Target, a DNA binding HTH domain-containing protein from an Acidobacteriota bacterium (possibly one domain of it): MAEQNLNGRLYQIVDELVCRGVTLEQARREFERQFIVASLKSNRGNFCRSARSLGVHRNTLRNKVSDLGIGAEDYDLPGRRQPRRRGRPVNGAAVPEAPTS

Starting nanobody: QVQLVESGGGLVQAGGTLKLSCAASGSGFLIFIMAWYRQAPGKQRELVASIRSNGRTDYADSVKGRFTISKDNAENTLYLRMNSLKPEDTAVYYCKAEALRLGKELDYWGQGTQVTVSS

Structure prediction before any mutation:
């Protein structure tokens, strides 16, 4: 089995990209694209939350998404809206809240 | 999705020259190899030439010294300059792009352009 720690996997990916003749700029853009898509998926497409977790302003994130060719289909589920955050009732019982967009 | 549109084919006499073009369109893809393939009637499709993003090229032995592959990164266009054409170069020429997107390896093909070399 290949080594499973994060650094070993990153090393293998980088080595393969170099061997395939990928340029540094191409590798930078593809990594950034995938990082942003993963954050948007994790945050169910919420740009404000994704920008916060990525350490950038939401306008910066919006510009990067456009520049990197990321479409909603890359991070959103077809035909579904983002679920609301599950809420907790004021009276101390946990109750799921309906999703909001 | 990458779309590839070839042009520049046609009829030419032996010894002649043609320049094929392949315009690539699409965003959000990392295209790391572009290539020309050809298929003569009754034969399997074969690699003619390839070019990597870092500029490395590879050629089939049958075309070395006669064909030159190049790419215009600003216009995202692949070229094949074919000199000293021979009747055995007659084929449909296809553009191929090998790409990465979001953890997937993807191949894209054009529709092809006919090259006919008469003796």
């Amino acid at each position: 089995m290949a080594e499973q720690n994060l650094n070993g996997r990153l090393y293998q990916i980088v080595d393969e990209l170099v061997c395939r003749g990928v340029t540094l700029e191409q590798a930078r853009r593809e990594f950034e694209r995938q990082f942003i898509v993963a954050s948007l998926k994790s945050n169910r497409g919420n740009f404000c939350r994704s920008a916060r977790s990525l350490g950038v302003h939401r306008n910066t994130l919006r510009n990067k998404v456009s520049d990197l060719g990321i479409g909603a289909e890359d991070y959103d589920l077809p035909g579904r809206r983002q679920p609301r955050r599950r809420g907790r009732p004021v009276n101390g019982a946990a109750v799921p809240e309906a999703p909001t967009s | 999705q990458v779309q590839l549109v070839e042009s520049g084919g046609g009829l030419v006499q032996a010894g002649g020259t043609l320049k094929l073009s392949c315009a690539a369109s699409g965003s959000g893809f990392l295209i790391f190899i572009m290539a020309w393939y050809r298929q003569a009637p009754g034969k399997q499709r074969e690699l003619v030439a390839s070019i990597r993003s870092n500029g490395r090229t590879d050629y089939a032995d049958s075309v070395k010294g006669r064909f030159t592959i190049s790419k215009d990164n600003a216009e995202n266009t692949l070229y094949l300059r074919m000199n000293s054409l021979k009747p055995e170069d007659t084929a449909v020429y296809y553009c191929k792009a090998e790409a990465l997107r979001l953890g997937k390896e993807l191949d894209y093909w054009g529709q092809g352009t006919q090259v006919t070399v008469s003796s």

The site spanned the target's helical residues Arg20, Gln26, Glu30, Arg33 and Asp74, plus nearby loops. The binder's CDR1 lay against target Arg20, Val22, Gln26 and Glu30, CDR2 met Arg20, Gly21 and Gln26, and CDR3 reached from Arg20 to Val37 and Asp74. Numbering runs sequentially along each chain, without an antibody scheme. Every structure and binding outcome here was computed, not measured.

## Mutant 1

L102I scored below the starting design. Binder Leu102 had nestled against target Arg33, Gln34, Val37 and Asp74, its backbone hydrogen-bonded to Glu30. The mutant had no reliable pose, but isoleucine branches nearer the backbone and may have fitted this patch poorly.

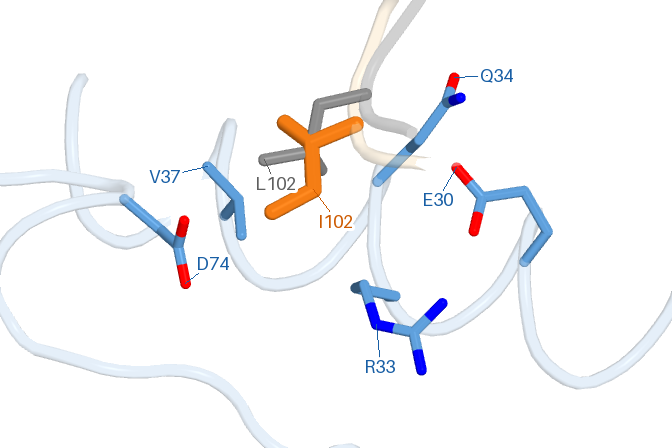
L102I beside target Glu30, Arg33, Gln34, Val37 and Asp74, with the old side chain gray, the new one orange and target residues blue. Dashes in these pictures mark polar contacts in a single prediction; a bond that most other predictions lack is treated as absent in the text.

## Mutant 2

F29Y/S53L/L102I was predicted to diminish binding sharply, and its placement was uncertain. Binder Phe29 had only grazed target Arg33, whereas Ser53 had hydrogen-bonded to target Gln26. Leucine's side chain cannot make that bond, which possibly compounded the cost of L102I.

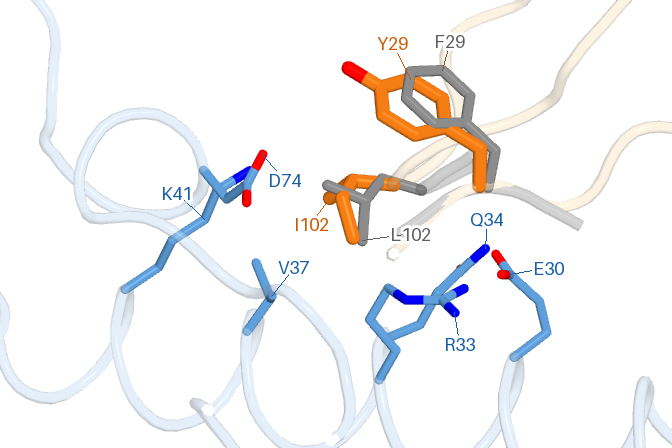
L102I and F29Y with target Glu30, Arg33, Gln34, Val37, Lys41 and Asp74.

## Mutant 3

F32Y/R52H/R101Y scored level with the start and was not kept. Binder Tyr32 added a hydrogen bond to target Arg20 and packing against Val22. Binder His52 still bonded to the Arg20 backbone but lost its packing there. Binder Tyr101 traded a salt bridge to target Asp74 for a hydrogen bond, and like-charge proximity to Arg33 for packing. Gains and losses may have cancelled.

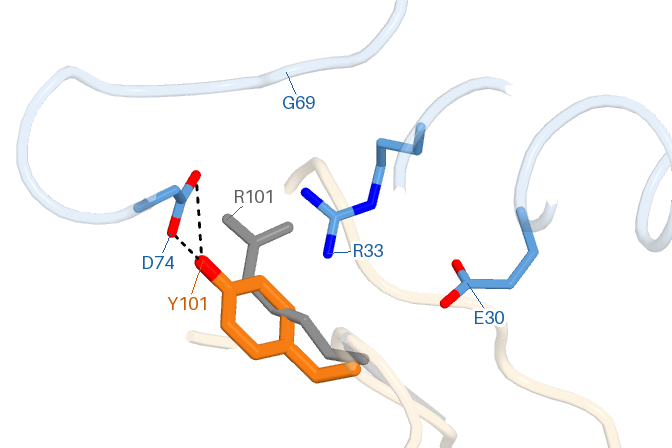
R101Y with target Glu30, Arg33, Gly69 and Asp74.

## Mutant 4

By the model, F32Y/R101L was less likely to bind than the start. No dependable pose emerged. Leucine offers target Asp74 no polar partner, unlike arginine or tyrosine, which is a plausible but unconfirmed cause.

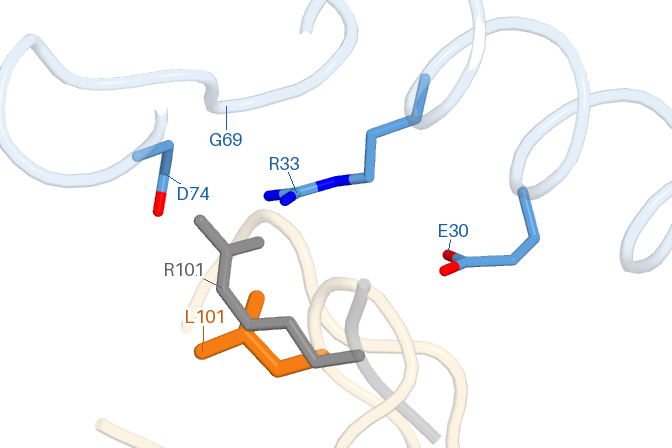
R101L near target Glu30, Arg33, Gly69 and Asp74.

## Mutant 5

L30F/R56L scored below the start and could not be placed reliably. Binder Leu30 had rested on target Val22, Gln26 and Glu30, while binder Arg56 had merely brushed target Cys19. A ring at position 30 may have been too bulky, though either mutation could have been responsible.

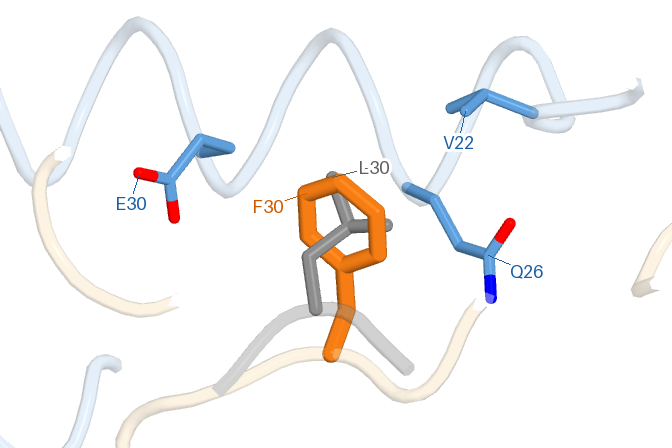
L30F with target Val22, Gln26 and Glu30.

## Mutant 6

F29S/F32Y/R101Y left predicted binding essentially unchanged, so the start remained the running best. The new tyrosines hydrogen-bonded to target Arg20 and Asp74, respectively. Binder Ser29 found no lasting contact, and Leu30 came away from target Val22, perhaps offsetting any gain.

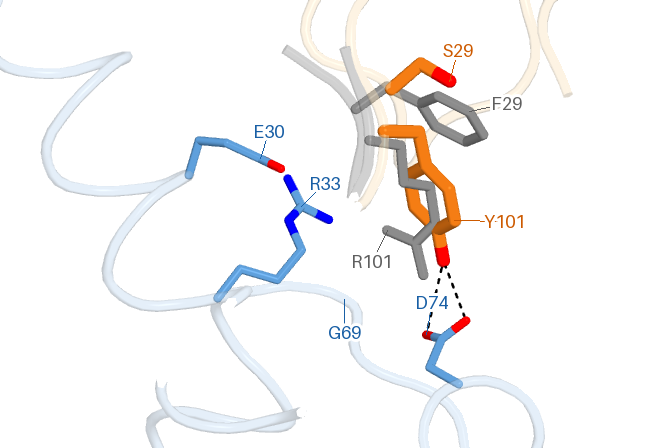
R101Y and F29S with target Glu30, Arg33, Gly69 and Asp74.

## Mutant 7

G28M/F32L was predicted to diminish binding and gave no clear pose. Binder Gly28 had skimmed target Arg33, Leu68 and Gly69, where methionine may have lacked room. Removing the Phe32 ring that lay against target Arg20 could also have hurt.

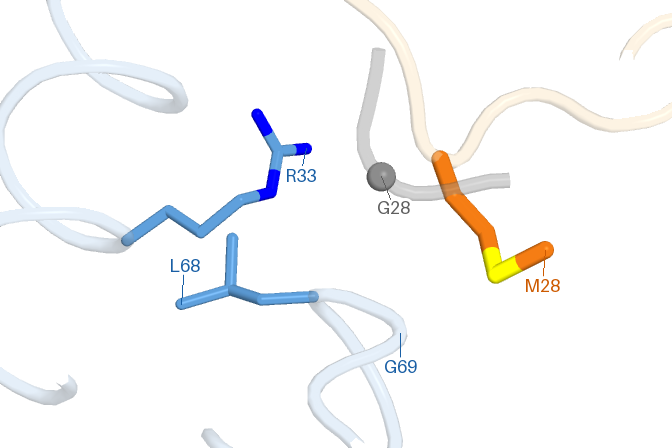
G28M beside target Arg33, Leu68 and Gly69.

## Mutant 8

R52D scored below the start. Binder Arg52 had leaned on target Arg20 and hydrogen-bonded to its backbone. The new geometry was uncertain, but short, acidic aspartate probably could not replace those contacts, despite the positive charge nearby.

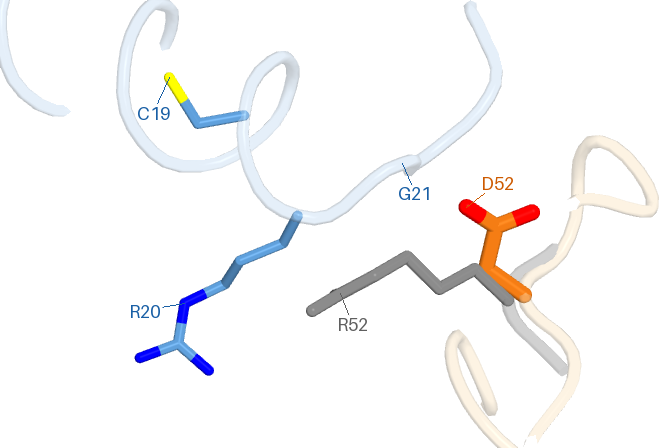
R52D with target Cys19, Arg20 and Gly21.

## Mutant 9

With N54K, the model judged binding less likely and found no trustworthy pose. Binder Asn54 had sat against target Gly21, joined by a hydrogen bond between backbones. Lysine could in principle keep that bond, so the contacts did not explain the drop.

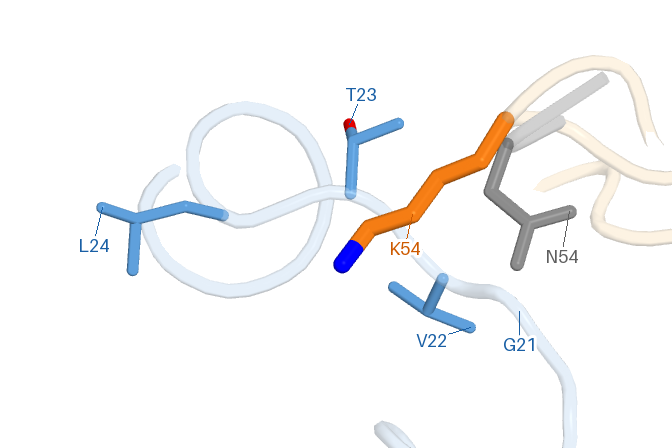
N54K, overlaid on the earlier design's pose, with target Gly21, Val22, Thr23 and Leu24.

## Mutant 10

F29Y scored above the start and became the running best. Both rings only grazed target Arg33, leaving the gain unexplained. The result suggested that the steeper fall of mutant 2 came from S53L or from the combination.

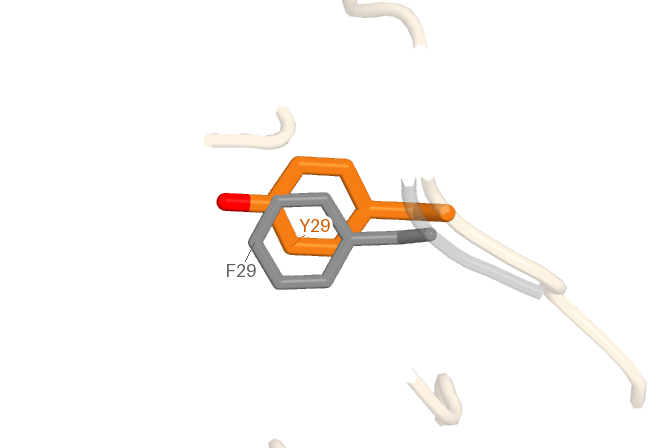
F29Y, with no target residue close enough to draw.

## Mutant 11

F32Y was predicted to boost binding and was carried forward with F29Y. Binder Tyr32 retained phenylalanine's packing against target Arg20, added a hydrogen bond to it and reached Val22. Tyrosine likely suited arginine by offering both a flat face and a hydroxyl.

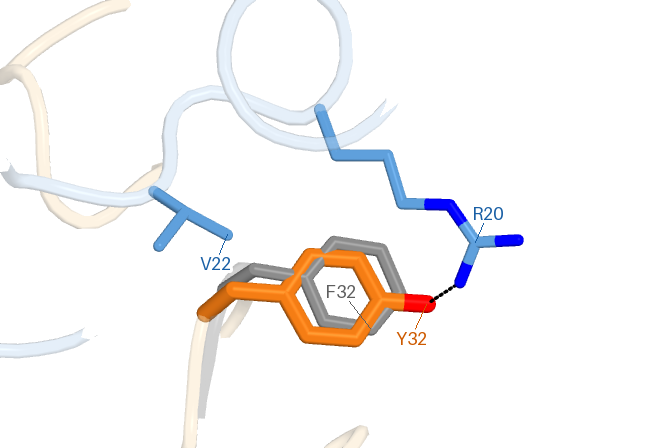
F32Y with target Arg20 and Val22.

## Mutant 12

E105Y scored on a par with the running best and was set aside. The binder's salt bridge to target Arg20 gave way to hydrogen bonds and packing with both Glu16 and Arg20. Binder Leu100 and the Gly103 backbone also engaged target Glu30. These additions apparently just balanced the lost charge pair.

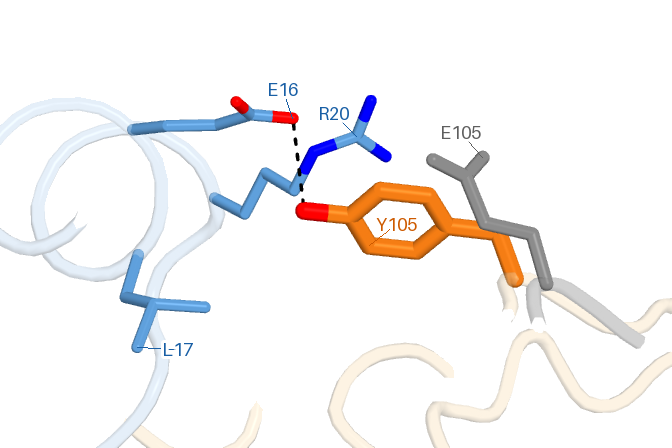
E105Y beside target Glu16, Leu17 and Arg20.

## Mutant 13

L30Q/L102E was far less likely to bind, by the model, and lacked a credible pose. Both mutations made packing leucines polar. Binder Glu102 would also have brought negative charge near target Glu30 and Asp74, a possible source of repulsion.

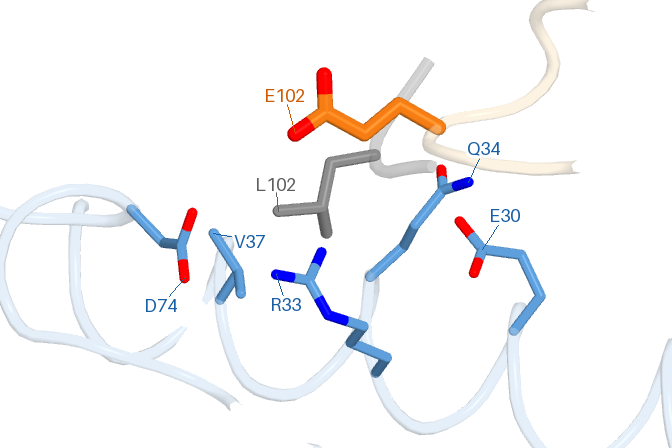
L102E with target Glu30, Arg33, Gln34, Val37 and Asp74.

## Mutant 14

L30I/E105Y scored above the running best, and both mutations were kept. The contacts gained in mutant 12 returned. Since E105Y alone had been neutral, the gain pointed to L30I, by itself or together with Tyr105. Its contacts did not show why: binder Ile30 kept target Gln26 but lost Val22 and Glu30.

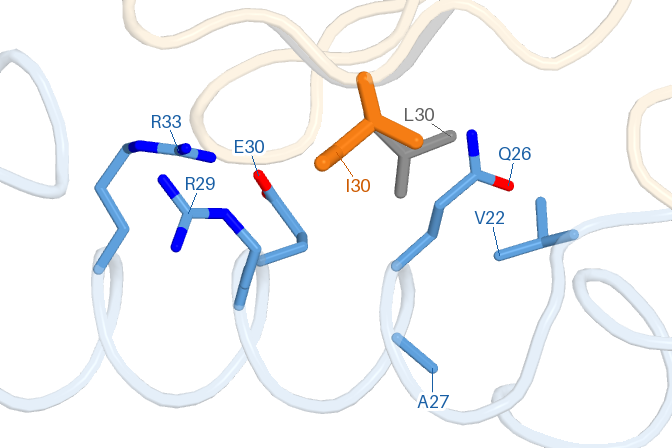
L30I with target Val22, Gln26, Arg29, Glu30 and Arg33.

## Mutant 15

Y29P/I33R/R101Y was predicted to boost binding, and all three mutations joined the running best. Binder Arg101 had paired with target Asp74 and bonded to the Gly69 backbone, but sat near positively charged target Arg33. Binder Tyr101 hydrogen-bonded to both partners and packed against target Arg33 and Asp74, plausibly relieving repulsion.

Binder Pro29 remained peripheral, and the binder's new Arg33 made no stable contact, where isoleucine had brushed target Arg20. Elsewhere, binder Ile30 gained packing with target Arg29 and Glu30, and the binder's Leu100 backbone bonded to target Arg33. No single mutation could be credited.

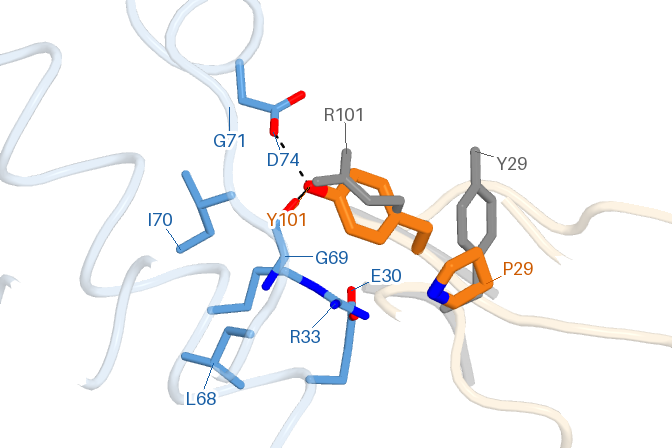
R101Y and Y29P with target Glu30, Arg33, Leu68 through Gly71, and Asp74.

## Mutant 16

Y32D/N54Y/L100R scored far below the running best, with no reliable placement. It removed the ring covering target Arg20 and Val22, added bulk beside Gly21, and replaced a leucine resting on Glu30 with a positive charge near target Arg33. Any of these could have contributed.

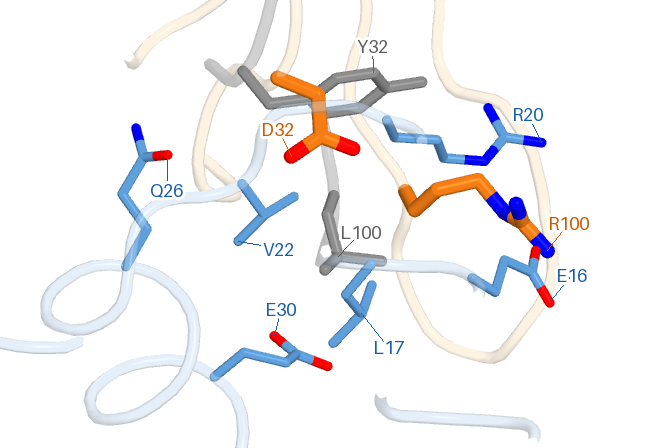
L100R and Y32D, overlaid on the earlier design's pose, with target Glu16, Leu17, Arg20, Val22, Gln26 and Glu30.

## Mutant 17

I30S/Y105R was predicted to diminish binding greatly. Binder Ser30 kept target Gln26 but lost Arg29 and Glu30. Binder Arg105 held neither target Glu16 nor Arg20, perhaps repelled by the latter, and binder Tyr32 also lost its hydrogen bond to Arg20.

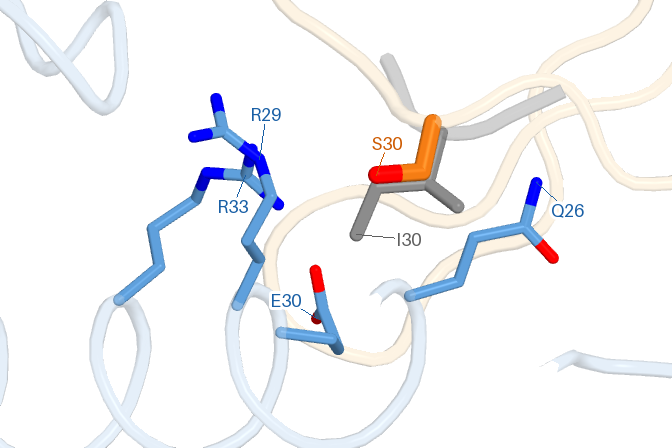
I30S with target Gln26, Arg29, Glu30 and Arg33.

## Mutant 18

By the model, Y32K/G103S was much less likely to bind, and its pose was unresolved. Lysine would have put a like charge beside target Arg20. Serine may have distorted the binder loop where the Gly103 backbone had bonded to target Glu30.

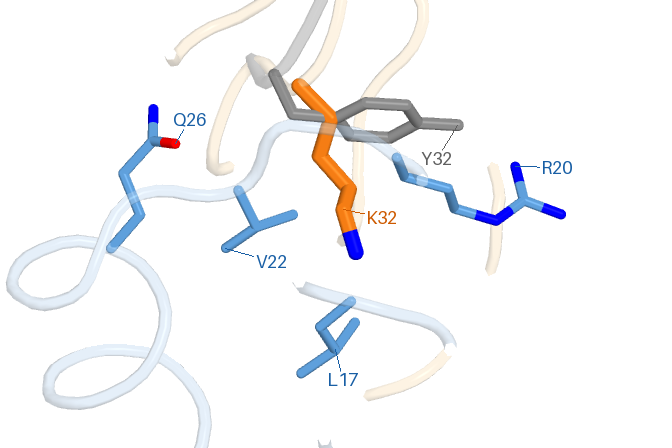
Y32K, overlaid on the earlier design's pose, with target Leu17, Arg20, Val22 and Gln26.

## Overall best

The best design was mutant 15, which carried F29P/L30I/F32Y/I33R/R101Y/E105Y relative to the start. It scored far above the start, with a confidently predicted interface.

Its sequence: QVQLVESGGGLVQAGGTLKLSCAASGSGPIIYRMAWYRQAPGKQRELVASIRSNGRTDYADSVKGRFTISKDNAENTLYLRMNSLKPEDTAVYYCKAEALYLGKYLDYWGQGTQVTVSS

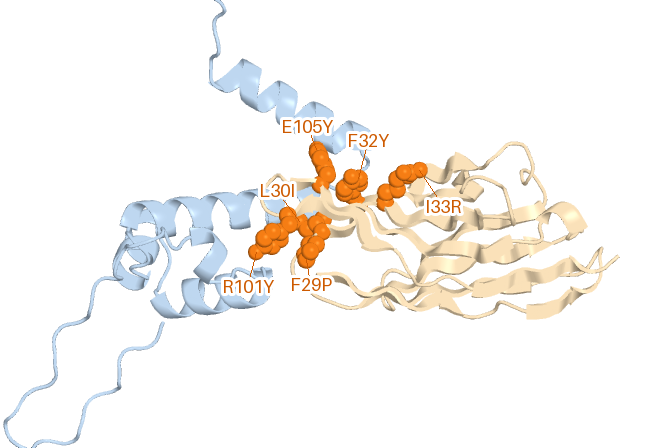
The final complex, with the target pale blue, the binder pale orange and side chains that differ from the start as orange spheres.

## What this target wants

The predictions favored tyrosines that both packed and hydrogen-bonded against charged target residues: binder Tyr32 at Arg20, Tyr101 at Arg33 and Asp74, and Tyr105 at Glu16 and Arg20. Of these, only Tyr32 showed a gain as a single mutation; the others entered in combinations.

They also favored aliphatic side chains: binder Ile30 against target Gln26, Arg29 and Glu30, binder Leu100 against Glu30, and binder Leu102 in the patch around target Val37. The binder's Arg52, Ser53 and Asn54, and its backbone at Gly28, Ile31 and Gly103, supplied further hydrogen bonds that appeared worth preserving.

On the binder, the predictions disfavored isoleucine at 102, aspartate at 52 and lysine at 54. Combined mutants argued, less firmly, against losing the ring at 32, placing new positive charge near target Arg20 or Arg33, putting a polar or aromatic residue at 30, and using leucine at 101 or an acid at 102.